# Shaping a nanobody against an Sm domain protein

The target is a eukaryotic Sm domain-containing protein, from a family known for assembling into RNA-binding rings. The binder is a 119-residue nanobody.

Target sequence: MSTGGAEKPGSGVGGGGGGSVKTPSDFLKSIRGRPVVVKLNSGVDYRGILACLDGYMNIAMEQTEEYVNGQLKNKYGDAFIRGNNVLYISTSKQTLTDGA

Starting nanobody: QVKLQESGGGLVQPGGSLRLSCASSVPVSSIRILGWYRQAPGKQRELVAGIIRSGVTDYADSVKGRFTISRDDAKNTVFLQMNSLTTEDTAVYYCNAFIVEDDDEYDYWGQGTQVTVSS

The predicted pose of the binder on its target:
């Protein structure tokens, strides 16, 4: 039974406590597969379908478009966004904000 | 239970290269986000390279152009090729796998492998 570094922050299940803790954010589950806007710290927006969001705010998106100052700058298919760059994620249902 | 085991770390001179490997007990093709993180003494762990299921990658600015993440689905292994190493790359490197099972999300970590860049 191995328990390597499973105690890190995020949505992971801790190895030291066994497999009984399953506490991913209900909000994160609710937004998978939905259109989102990901606002980066740089001010850039990515708009597309949220495919995956991990406990470190790393994001896999589909049908992704990059906007700067409201103007479309690039269109991607799939995109990967590193979590340290993310300011917030918004949907029609709920918005994650840095001020909450 | 997902197990990740890193290897390939060591001592290397500045300008040198290393290739890290991360063996996975589950098919790497089933993992949503695979990443290499590093943690230098006294610093927070940071993502240096990531790859999603479709093969799209991203890198920290400090390693872009020098590091390449890849995976070999047949070997269930993720690699990090590190070129043009500097002393700022000295850290413990960790493999991470983000997996969605039913309604639950899990981040699994390896034990880490030490990379030391020193003249």
């Amino acid at each position: 039974m191995s328990t390597g570094g499973a105690e890190k922050p995020g949505s992971g299940v801790g190895g030291g406590g066994g497999g009984s803790v399953k506490t991913p954010s209900d909000f994160l589950k609710s937004i998978r597969g939905r259109p989102v806007v990901v606002k980066l710290n740089s001010g850039v927006d990515y708009r597309g379908i949220l495919a995956c969001l991990d406990g470190y705010m790393n994001i896999a998106m589909e049908q992704t478009e990059e906007y700067v100052n409201g103007q479309l700058k690039n269109k991607y298919g799939d995109a990967f966004i590193r979590g340290n760059n993310v300011l917030y994620i918004s949907t029609s249902k709920q918005t994650l904000t840095d001020g909450a | 239970q997902v197990k990740l085991q890193e290897s390939g770390g060591g001592l290397v001179q500045p300008g040198g290269s290393l290739r890290l490997s991360c063996a996975s007990s589950v098919p790497v093709s089933s993992i949503r986000i695979l990443g290499w993180y590093r943690q230098a003494p006294g610093k927070q762990r940071e993502l240096v390279a990531g790859i999603i299921r479709s093969g799209v990658t991203d890198y920290a600015d400090s390693v872009k152009g020098r590091f390449t993440i890849s995976r070999d689905d047949a070997k269930n292994t993720v690699f990090l090729q590190m070129n043009s190493l500097t002393t700022e790359d000295t850290a413990v490197y960790y493999c991470n796998a983000f997996i969605v099972e039913d309604d639950d999300e899990y981040d699994y970590w390896g034990q880490g492998t030490q990379v030391t860049v020193s003249s």

The target site spans strand residues Ala51 to Asp54, Asn58 to Ala60, Ala79 and Phe80, with Lys29 on a helix and Arg32, Gly55, Tyr56, Asp78 and Arg82 in loops. Numbering is sequential along each chain, not by an antibody scheme.

Nothing here is measured in a lab: every structure and outcome is a computed prediction. Each step mutates the parent, the best design so far, and is compared with it.

## 1. T57I

The binder's Thr57, in CDR2, only grazes the target's Phe80. T57I is predicted to leave binding essentially unchanged. Isoleucine makes the same glancing contact, so its extra hydrophobic surface probably goes unused. The parent stays.

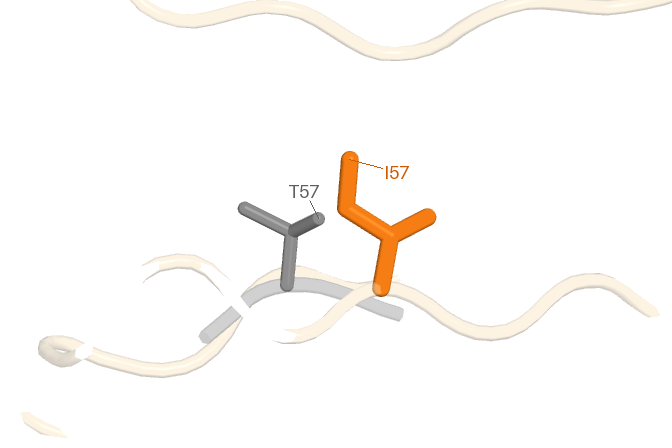
T57I, with no target residue near enough to draw; close-ups show old side chains in gray, new ones in orange and target residues in blue. These views use one predicted model apiece and draw its polar contacts as dashes; the text counts only contacts that most of the models share.

## 2. I52V + D58P + Y106N

In CDR2, Ile52 lies against the target's Ala60 and Phe80, while Asp58 touches Phe80 and forms a salt bridge with Arg82. Tyr106, in CDR3, has no consistent contact. This variant is expected to bind far less avidly than the parent, which stays. No reliable pose emerges. Trimming Ile52 and putting a rigid proline at 58 could each disturb the packing on Phe80.

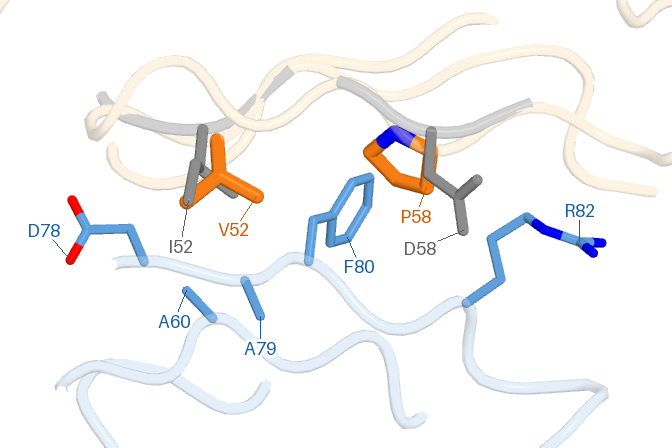
I52V + D58P overlaid on the earlier pose, near target Ala60, Phe80 and Arg82.

## 3. G50R + D58S + D103T

The binder's Gly50 brushes the target's Phe80, Asp58 pairs with Arg82, and Asp103 makes a backbone hydrogen bond with Lys29. In silico, affinity falls steeply, and the parent stays. The model cannot place the variant with confidence. Arginine may not fit where glycine sat, though the other mutations could contribute.

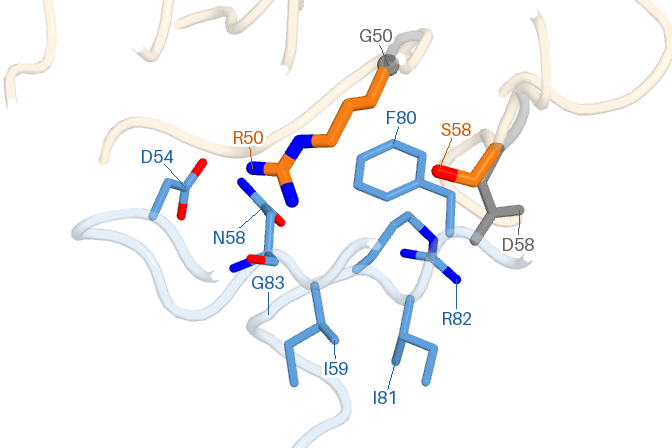
G50R + D58S overlaid on the earlier pose, near target Asn58, Phe80 and Arg82.

## 4. R32T + E105P + D107R

The binder's Arg32, in CDR1, rests on the target's Cys52. In CDR3, Glu105 forms a salt bridge with the target's Arg32, and Asp107 sits near the similarly charged Asp54. The combination greatly weakens predicted binding and is discarded. Without a credible pose, we can only infer that losing the salt bridge or stiffening the loop might outweigh any relief of repulsion.

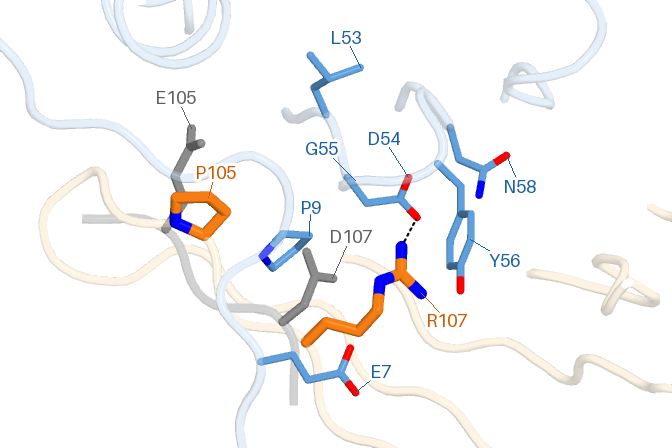
E105P + D107R, with target residues including Asp54, Gly55 and Tyr56.

## 5. I33M + G50W + D104Q

The binder's Ile33, in CDR1, nestles among the target's Cys52, Asp54, Asn58 and Phe80. Gly50 skims Phe80, and Asp104 skims Lys29. By prediction, this variant should bind much less avidly, so the parent stays. The pose is again unreliable. Both large replacements for Gly50 accompany heavy losses, suggesting limited room, but neither is tested alone.

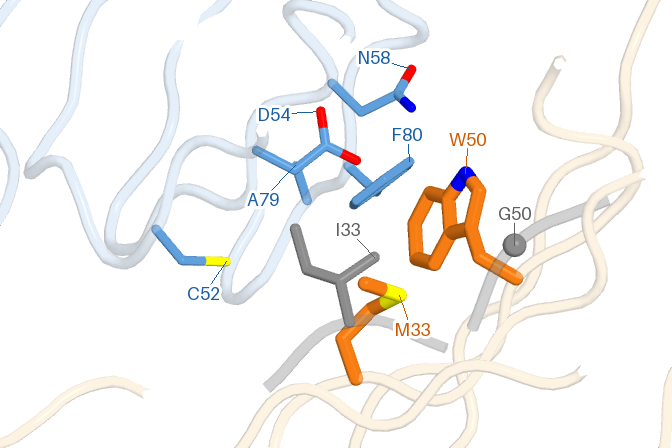
I33M + G50W, near target Cys52, Asp54, Asn58 and Phe80.

## 6. Y106I

The binder's Tyr106 has no regular partner on the target. Computed affinity with Y106I is on par with the parent, which is kept. Isoleucine touches the target's Ala6, in the probably flexible N-terminal tail, where a contact may be worth little.

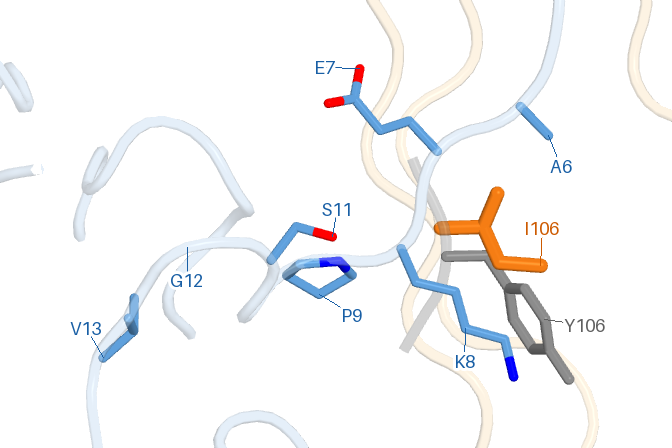
Y106I beside the target's N-terminal stretch, including Ala6 and Pro9.

## 7. D58N + Y59W

The binder's Asp58 contacts the target's Phe80 and pairs with Arg82, while Tyr59 makes a backbone hydrogen bond with Arg82. D58N + Y59W strengthens predicted binding and becomes the parent. Asn58 gives up the salt bridge, keeps the packing and hydrogen-bonds to Phe80's backbone. Trp59 retains the bond to Arg82. An amide can donate a hydrogen bond where a carboxylate cannot, a plausible explanation, although tryptophan's share is unknown.

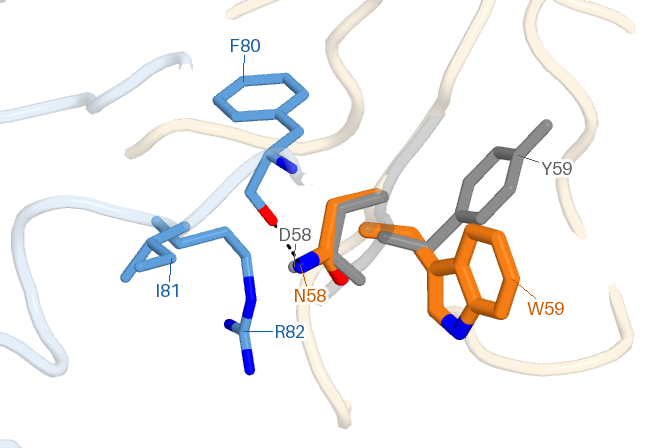
D58N + Y59W beside target Phe80, Ile81 and Arg82.

## 8. I51F

Ile51, in CDR2, makes only marginal contact with the target's Phe80. The binder with I51F is expected to bind more avidly, and it becomes the parent. Phenylalanine's contact is just as marginal, so direct packing does not explain the gain. The pose shifts, perhaps because the larger ring reseats CDR2.

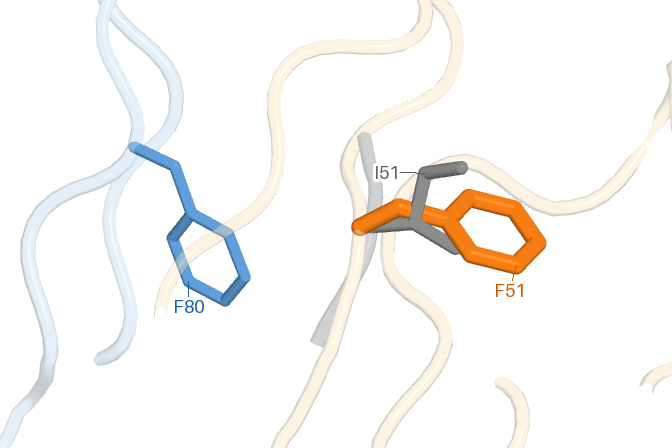
I51F near target Phe80.

## 9. S54D

The binder's Ser54, in CDR2, touches and hydrogen-bonds to the target's Asp78. In silico, S54D sharply lowers affinity and is dropped. No dependable pose remains. The likely cost is the loss of a small hydroxyl donor, perhaps compounded by bringing two negative charges together.

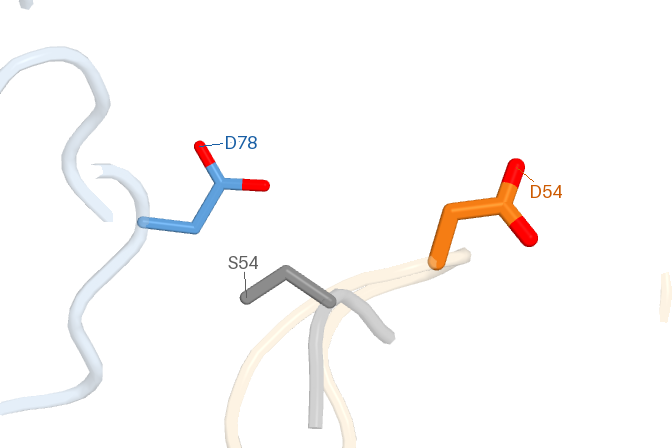
S54D near target Asp78.

## 10. N58A + D104E

The binder's Asn58 bonds to the backbone of the target's Phe80, and in this parent Asp104 forms a salt bridge with Lys29. N58A + D104E weakens predicted binding, so the parent stays. Glu104 keeps the bridge, and Ala58 still touches Phe80 and Arg82 but loses the hydrogen bond. That loss is the likeliest cause, though the pose also shifts and the binder's Asp107 stops packing against the target's Tyr56.

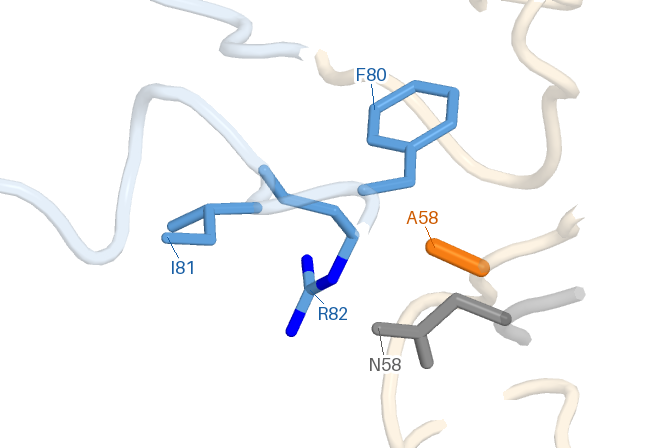
N58A beside target Phe80, Ile81 and Arg82.

## 11. V100Q

Val100, in CDR3, just reaches the target's Arg32. The binder with V100Q is expected to bind about as avidly as the parent, which stays. Glutamine is equally peripheral, and new packing between the binder's Glu105 and that arginine apparently adds little.

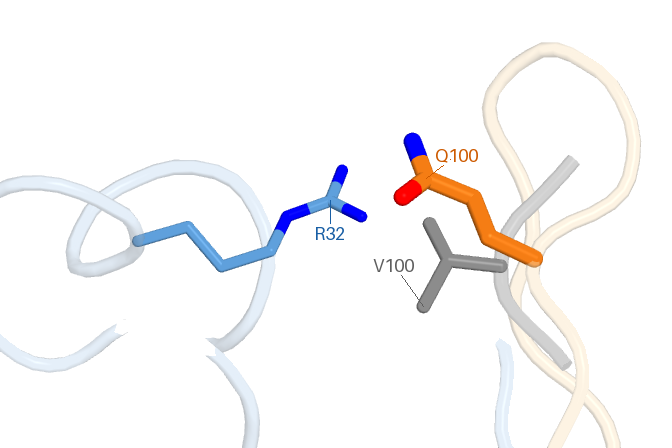
V100Q near target Arg32, with the old binder overlaid on the new pose.

## 12. V56L + D107Q

The binder's Val56 sits against the target's Asp78 and Ala79. Asp107 lies near Asp54, hydrogen-bonds to Gly55's backbone and touches Tyr56. Computed affinity declines, and the parent stays. Yet Leu56 additionally reaches the target's Phe80, while Gln107 keeps the earlier contacts and trades repulsion with Asp54 for a hydrogen bond. These contacts do not explain the decline; an accompanying shift in pose may matter more.

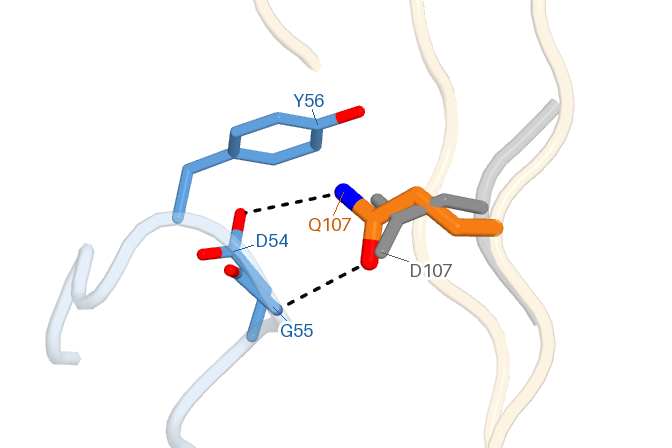
D107Q beside target Asp54, Gly55 and Tyr56.

## 13. S54K

The binder's Ser54 still hydrogen-bonds to the target's Asp78. S54K greatly weakens predicted binding and is discarded. The model finds no convincing pose, even though lysine's charge complements Asp78. Since both charges fare badly here, serine's small size and bonding geometry probably matter most.

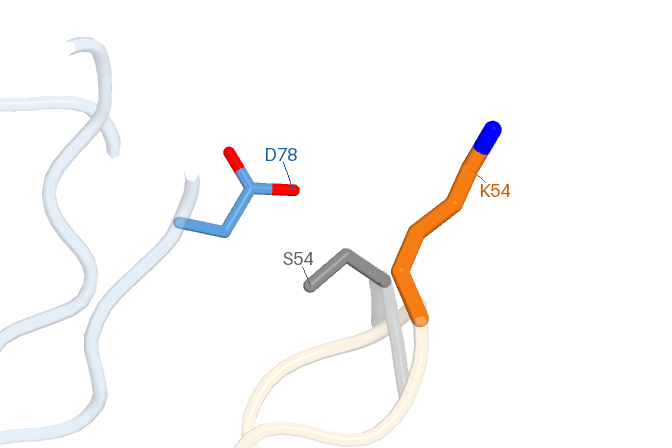
S54K overlaid on the earlier pose, near target Asp78.

## 14. D103N

In this parent, the binder's Asp103 forms a salt bridge with the target's Arg32. By prediction, D103N should bind about as avidly as the parent, which is retained. Asparagine makes no lasting contact, suggesting the bridge contributes little, as is common for solvent-exposed charge pairs.

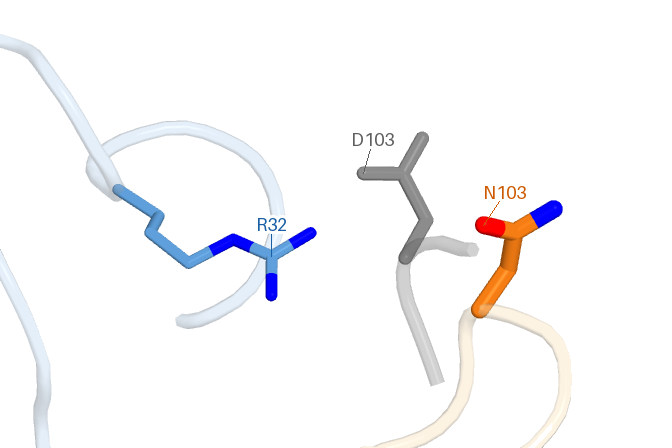
D103N near target Arg32.

## 15. N58L

The binder's Asn58 lies against the target's Phe80 and Arg82 and bonds to Phe80's backbone. In silico, N58L reduces affinity drastically, and the parent stays. No trustworthy pose is found. Leucine cannot make the hydrogen bond and is bulkier than alanine, which may explain why the alanine variant loses less.

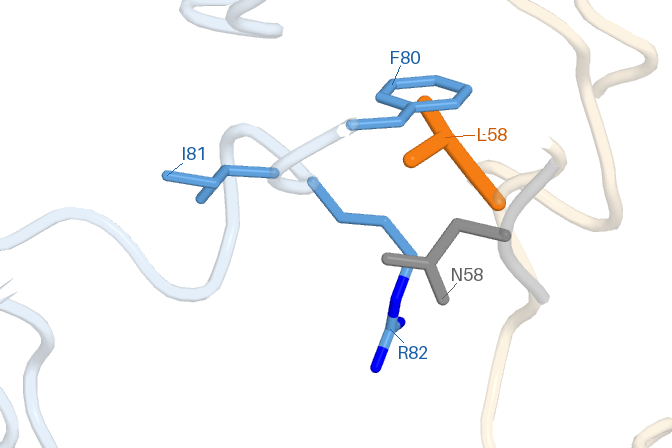
N58L overlaid on the earlier pose, beside target Phe80, Ile81 and Arg82.

## 16. N96Q + E101R + Y106N

In CDR3, Asn96 lightly touches the target's Tyr56, while Glu101 and Tyr106 have no steady partners. The combination strengthens predicted binding and becomes the parent. Gln96 hydrogen-bonds to the target's Asp54 and packs against Tyr56, and the binder's Ile33 gains contacts with Leu53 and Ile59. Arg101 and Asn106 remain unengaged. Glutamine's longer reach is a plausible cause, but no variant isolates it.

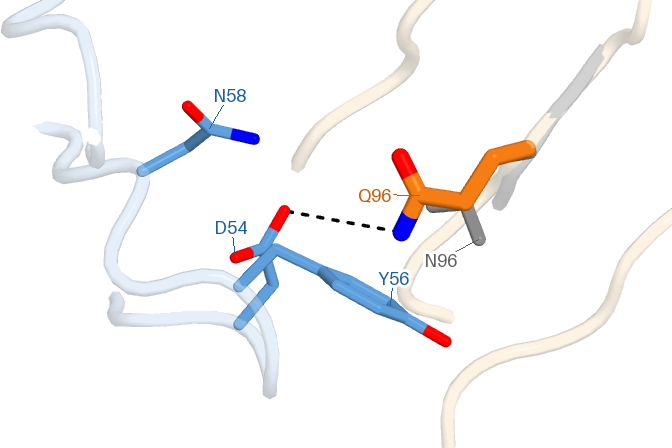
N96Q near target Asp54, Tyr56 and Asn58, with the old binder overlaid on the new pose.

## The resulting design

The best design comes from step 16 and carries I51F + D58N + Y59W + N96Q + E101R + Y106N. Its predicted binding is far better than the starting nanobody's, with moderate confidence in the modelled interface.

Final sequence: QVKLQESGGGLVQPGGSLRLSCASSVPVSSIRILGWYRQAPGKQRELVAGFIRSGVTNWADSVKGRFTISRDDAKNTVFLQMNSLTTEDTAVYYCQAFIVRDDDENDYWGQGTQVTVSS

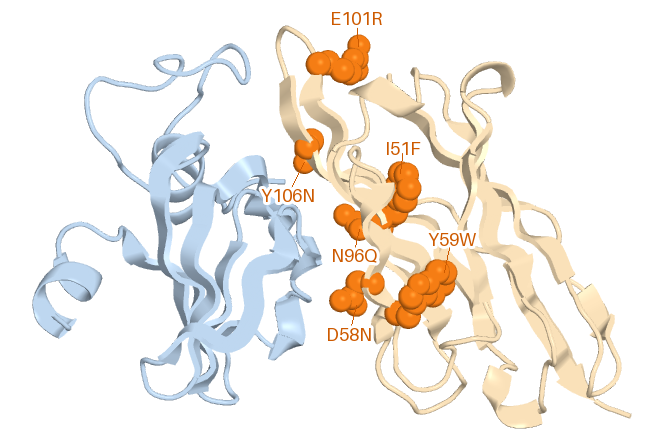
The final complex, with the target pale blue, the binder pale orange and side chains that differ from the start as orange spheres.

## What this target wants

The predictions favor a hydrophobic center. The binder's Ile33, Leu47, Ile52 and Phe98 cover the target's strands around Cys52, Ala60 and Phe80, with phenylalanine at 51 apparently helping indirectly.

Around that center, they favor neutral hydrogen-bonding side chains of suitable length: the binder's Ser54 for Asp78, Asn58 for Phe80's backbone and Arg82, and probably Gln96 for the target's Asp54. The framework contributes too, with Tyr37 bonding to the target's Asn58 and Trp109 to Tyr56. Glu105 supplies a salt bridge to the target's Arg32, while binder positions 57, 100, 103 and 106 tolerate the single mutations tried.

The predictions argue against either charge at binder position 54 and against leucine at 58. Alanine at 58 and bulky residues at 50 also look unfavorable, though they appear only in combinations. Added contacts alone are a poor guide, since a variant can gain them and still lose predicted affinity.